A two-helix minibinder against an Eggerthellaceae histidine kinase

The binder covers a mostly helical surface of a histidine kinase from Eggerthellaceae, where hydrophobic side chains and glycines lie among polar and charged residues. The sequence shown may be a single domain of the protein.

Target: MTNDQMAYLQRYGIDYAEAMDRFGGNEDLFVRLATKYLNDPHFHALEAAMAEGDAAAGEREAHSLKGVAGNLSFTQLYDLATRITDALRSDDLAGAQALMPELKQSHEAVVEALGGLA

Starting binder, 67 residues: MTKEEKIKKALKELEEELEWKIEYFLFFVEEIIKAGLAKNKSIWKWFTERFIEDVSDSIESFYRRIK

All structures here are predicted, and the binding outcomes are computed from them rather than measured. Each variant is made from and compared with the reference, the best design so far, which is initially the starting binder. Mutations always refer to the binder.

1. A35L+W46H changes Ala35 in the binder's first helix, which rests on target Leu29, and Trp46 in its second, which rests on target Arg22. Predicted binding is reduced. The leucine adds target Asp28 and Arg32 and the histidine keeps Arg22, but binder Tyr24 loses its hydrogen bond to target Asp40. Neither mutation can be singled out.

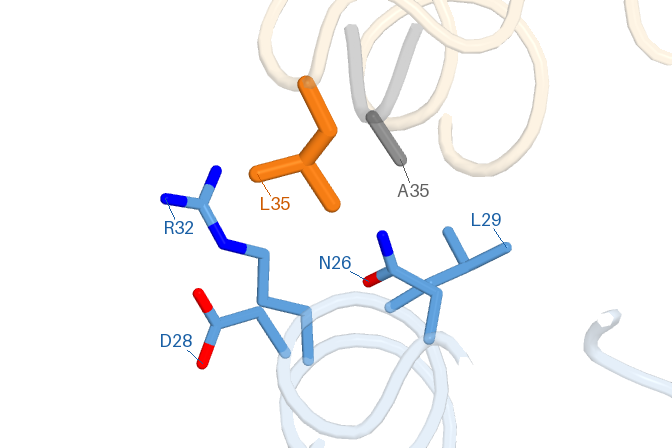
A35L near target Asn26, Asp28, Leu29 and Arg32, with the old side chain gray, the new one orange and target residues blue. Each close-up shows one of several predicted models, with close polar atoms joined by dashes; the text follows the consensus of the predictions, so the two can differ.

2. E13R+L37V alters binder Glu13, salt-bridged to target Arg60, and loop residue Leu37, which grazes target Phe23, Asn26 and Leu29. The modelled interface deteriorates. The arginine pairs with target Glu59 and the valine stays peripheral. Target Arg60 loses its bridges to both binder Glu13 and Glu17, a plausible cost.

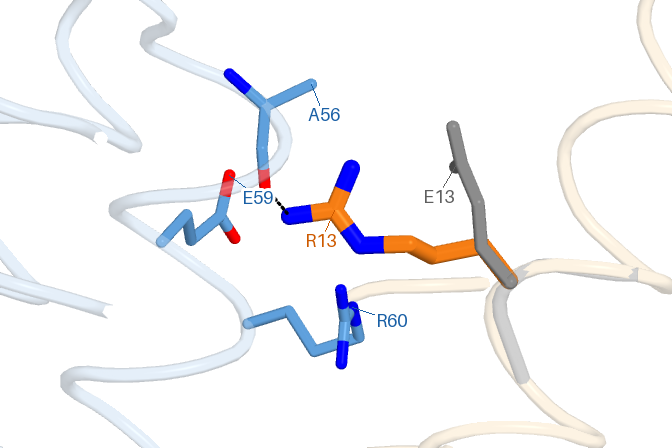
E13R with target Ala56, Glu59 and Arg60, the old binder overlaid on the new pose.

3. F47V shrinks binder Phe47, which lies against target Phe23 and Asn71. The predicted effect is negative. Valine makes no lasting contact and is probably too short to replace the ring's packing in this reference.

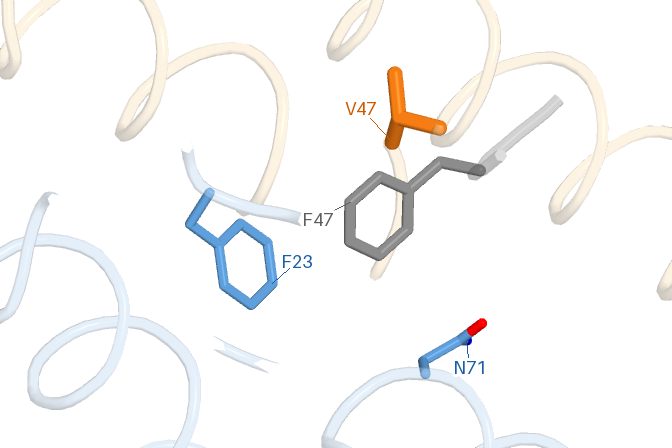
F47V with target Phe23 and Asn71.

4. E13K+R64I replaces two salt-bridging binder residues: Glu13, paired with target Arg60, and Arg64, paired with target Glu59. Predicted binding is greatly reduced. The binder cannot be placed reliably, so no new contacts can be read.

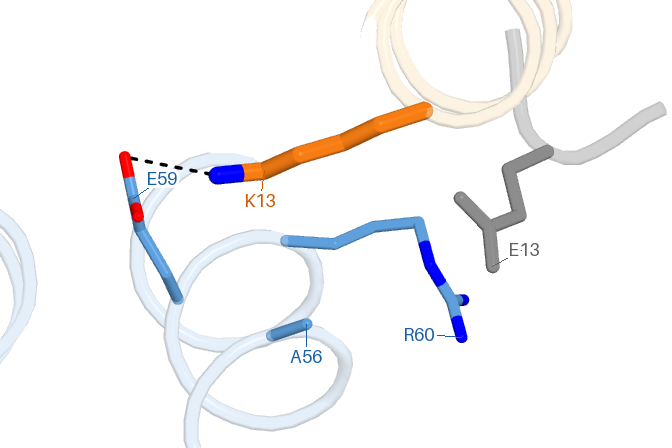
E13K with target Ala56, Glu59 and Arg60.

5. E13K alone reverses the charge facing target Arg60. The predicted effect is strongly negative, and the pose is again uncertain. This mutation thus suffices for a loss like that in variant 4, probably because repulsion replaces attraction. Arginine in variant 2 may have softened that penalty by reaching target Glu59.

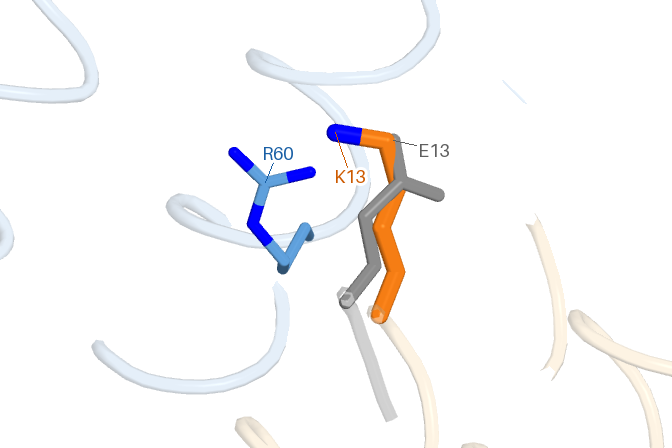
E13K with target Arg60.

6. Y24R+F28Y changes binder Tyr24, which touches target Lys36 and Val68 and hydrogen-bonds to Asp40, and binder Phe28, which contacts target Leu33, Asn71 and Leu72. Predicted binding is improved, and this variant becomes the reference. The arginine forms a salt bridge with Asp40 while still touching Val68, and the new tyrosine retains Leu33 and Asn71. Binder Trp46 and Arg50 gain hydrogen bonds to the target backbone at Asn71 and Gly70, respectively. Charge pairing may help, though the gain belongs to the two mutations together.

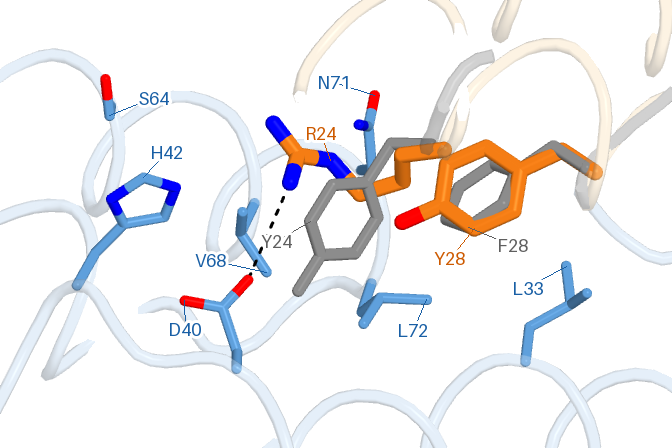
Y24R+F28Y with target Leu33, Asp40, His42, Ser64, Val68, Asn71 and Leu72.

7. E17Y+R50N replaces binder Glu17, salt-bridged to target Arg60, and binder Arg50, which lies across target Gly70 and Asn71. The modelled interface deteriorates sharply. The tyrosine hydrogen-bonds to the target backbone at Arg60 and Glu61, while the asparagine hardly reaches the surface. The lost charge pair and the shorter reach could both contribute.

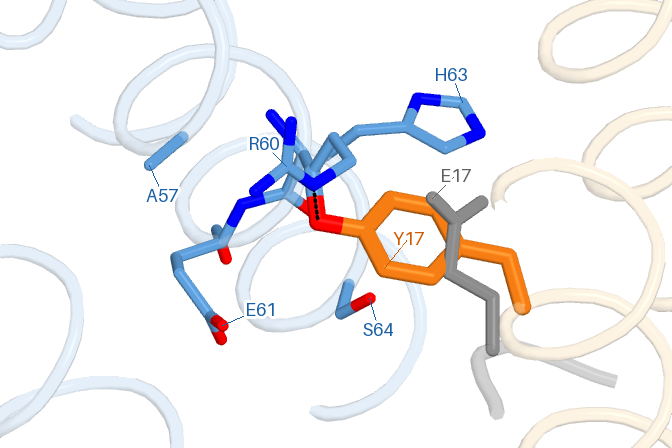
E17Y with target Ala57, Arg60, Glu61, His63 and Ser64.

8. I43W enlarges binder Ile43, which sits against target Phe23. Predicted binding is much reduced. Tryptophan only brushes target Arg22 and Phe23, and binder Trp46 and Arg50 lose their bonds to the target backbone. The bulky ring probably fits poorly and unsettles its neighbours.

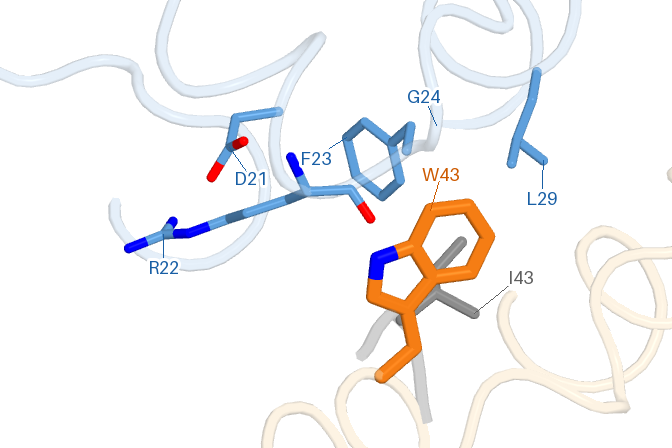
I43W with target Asp21, Arg22, Phe23, Gly24 and Leu29.

9. L37K+I43V changes binder Leu37, at the fringe of the interface, and trims binder Ile43 where it meets target Phe23. The predicted effect is strongly negative. The lysine reaches target Gly24 and Asn26, and the valine keeps Phe23. Binder Arg50 loses its bond to target Gly70, but the contacts do not clearly explain so large a loss.

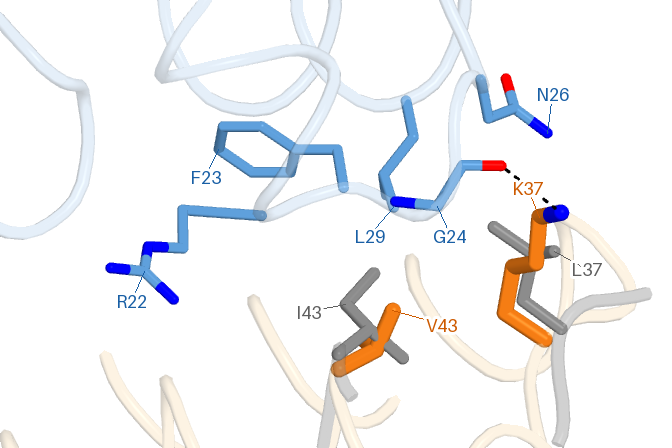
L37K+I43V with target Arg22, Phe23, Gly24, Asn26 and Leu29.

10. E13M puts a neutral side chain in place of the glutamate paired with target Arg60. Predicted binding is reduced. Methionine touches target Ala56 and Arg60, but the bridges from binder positions 13 and 17 both disappear. Packing apparently cannot substitute for negative charge here.

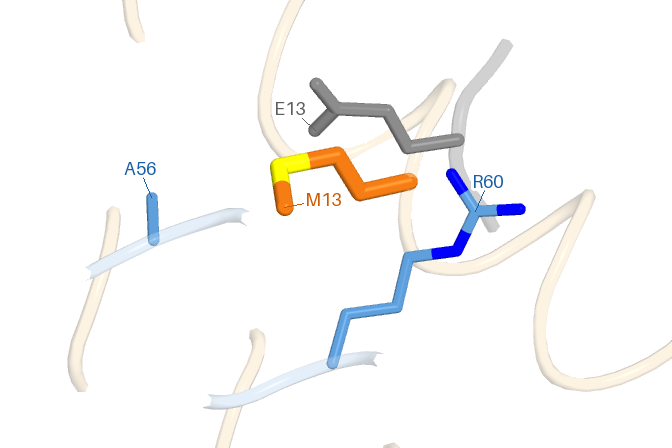
E13M with target Ala56 and Arg60.

11. W20F gives a smaller ring to binder position 20, where tryptophan covers target Pro41 and His42. The modelled interface improves, and W20F joins Y24R+F28Y in the reference. Phenylalanine touches only Pro41, while binder Asp57 gains a salt bridge to target Lys66 and binder Ser61 a hydrogen bond to target Glu59. The smaller ring may let the helices settle better, although some other polar contacts are lost.

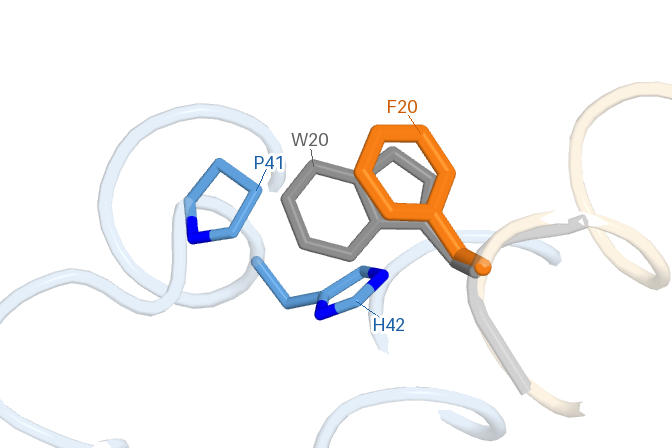
W20F with target Pro41 and His42.

12. F47T+R64K alters binder Phe47, now against target Phe23, Leu33 and Asn71, and binder Arg64, beside the like-charged target Arg89. Predicted binding is essentially unchanged, and the reference stays. Threonine, like valine earlier, finds no stable contact, while the lysine bridges to target Asp91. That bridge may offset the lost packing, but neither mutation is tested alone.

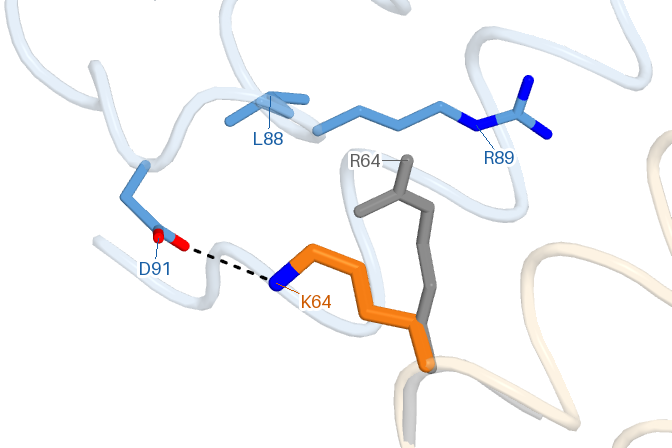
R64K with target Leu88, Arg89 and Asp91.

13. R24Y+R50N removes two binder arginines, one paired with target Asp40 and the other bonded to the backbone of target Gly70. The modelled interface deteriorates markedly. The tyrosine hydrogen-bonds to Asp40 and the asparagine to target Asn71. These neutral contacts seem to be poor replacements, though their shares in the loss cannot be separated.

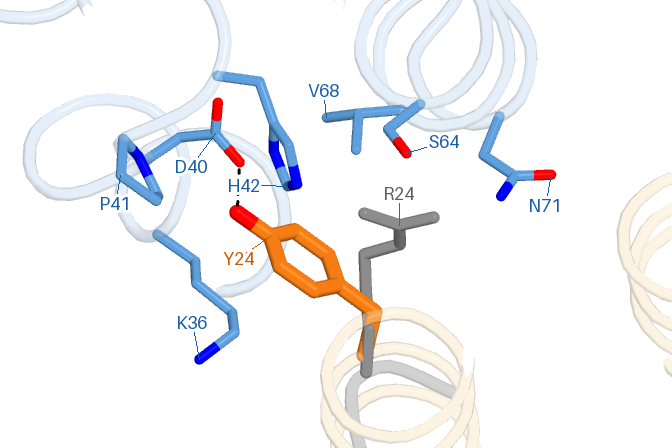
R24Y with target Lys36, Asp40, Pro41, His42, Ser64, Val68 and Asn71.

14. S61I replaces binder Ser61, hydrogen-bonded to target Glu59. The predicted effect is negative. Isoleucine lies against target Glu59 and His63, and binder Asp57 loses its bridges to target Lys66 and Arg89. A branched hydrophobic group probably disturbs this polar network.

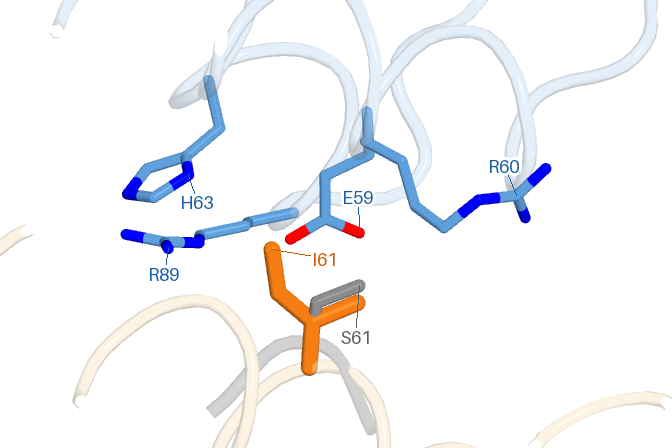
S61I with target Glu59, Arg60, His63 and Arg89.

15. R50N+S61I repeats that change opposite target Glu59 and also shortens binder Arg50, which spans target Gly70 and Asn71. Predicted binding is greatly reduced. The isoleucine packs as before, and the asparagine bonds to Asn71 but gives up Gly70. The loss exceeds that of S61I alone, suggesting that the arginine's reach matters, in agreement with variants 7 and 13.

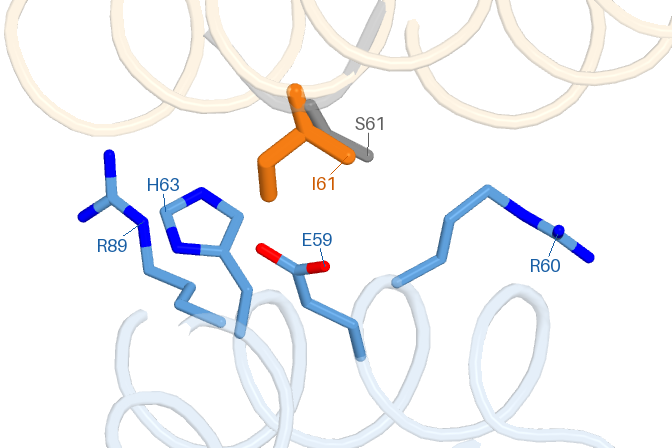
S61I in the double variant, with target Glu59, Arg60, His63 and Arg89.

16. S58P changes binder Ser58, a second-helix residue in marginal contact with target His63. The modelled interface deteriorates. Proline packs against His63, but binder Glu17 loses its bonds to target Arg60 and His63, and binder Asp57 its bridge to target Lys66. Lacking a backbone amide hydrogen, proline may distort the helix.

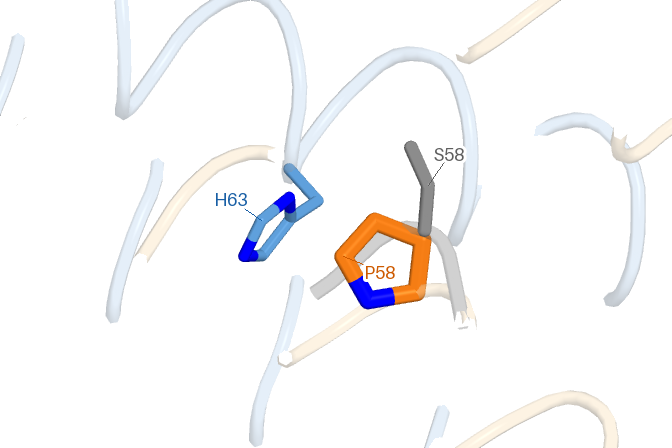
S58P with target His63.

The best design overall is variant 11, carrying W20F+Y24R+F28Y. Its predicted binding is greatly improved over the start, and its interface is modelled with confidence.

Final binder: MTKEEKIKKALKELEEELEFKIERFLFYVEEIIKAGLAKNKSIWKWFTERFIEDVSDSIESFYRRIK

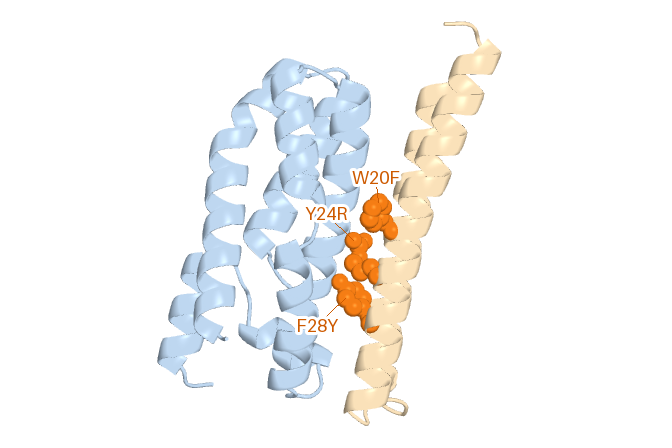
The final complex, with the target pale blue, the binder pale orange and the side chains that differ from the start as orange spheres.

On the binder's first helix, the predictions favor acidic residues facing target Arg60, at position 13 and probably 17. They prefer phenylalanine to tryptophan at 20, against target Pro41. They also favor arginine at 24 together with tyrosine at 28, the former pairing with target Asp40 and the latter covering target Leu33 and Asn71.

On the second helix, they favor a medium-sized hydrophobic residue such as isoleucine at 43 against target Phe23, a long arginine at 50 reaching target Gly70, and a small polar residue at 61 beside target Glu59. Binder Phe47 supplies packing, although its loss is tolerated in F47T+R64K. The changes to avoid, as modelled, are loss or reversal of charge at 13, tryptophan at 43, asparagine at 50, proline at 58 and hydrophobic bulk at 61.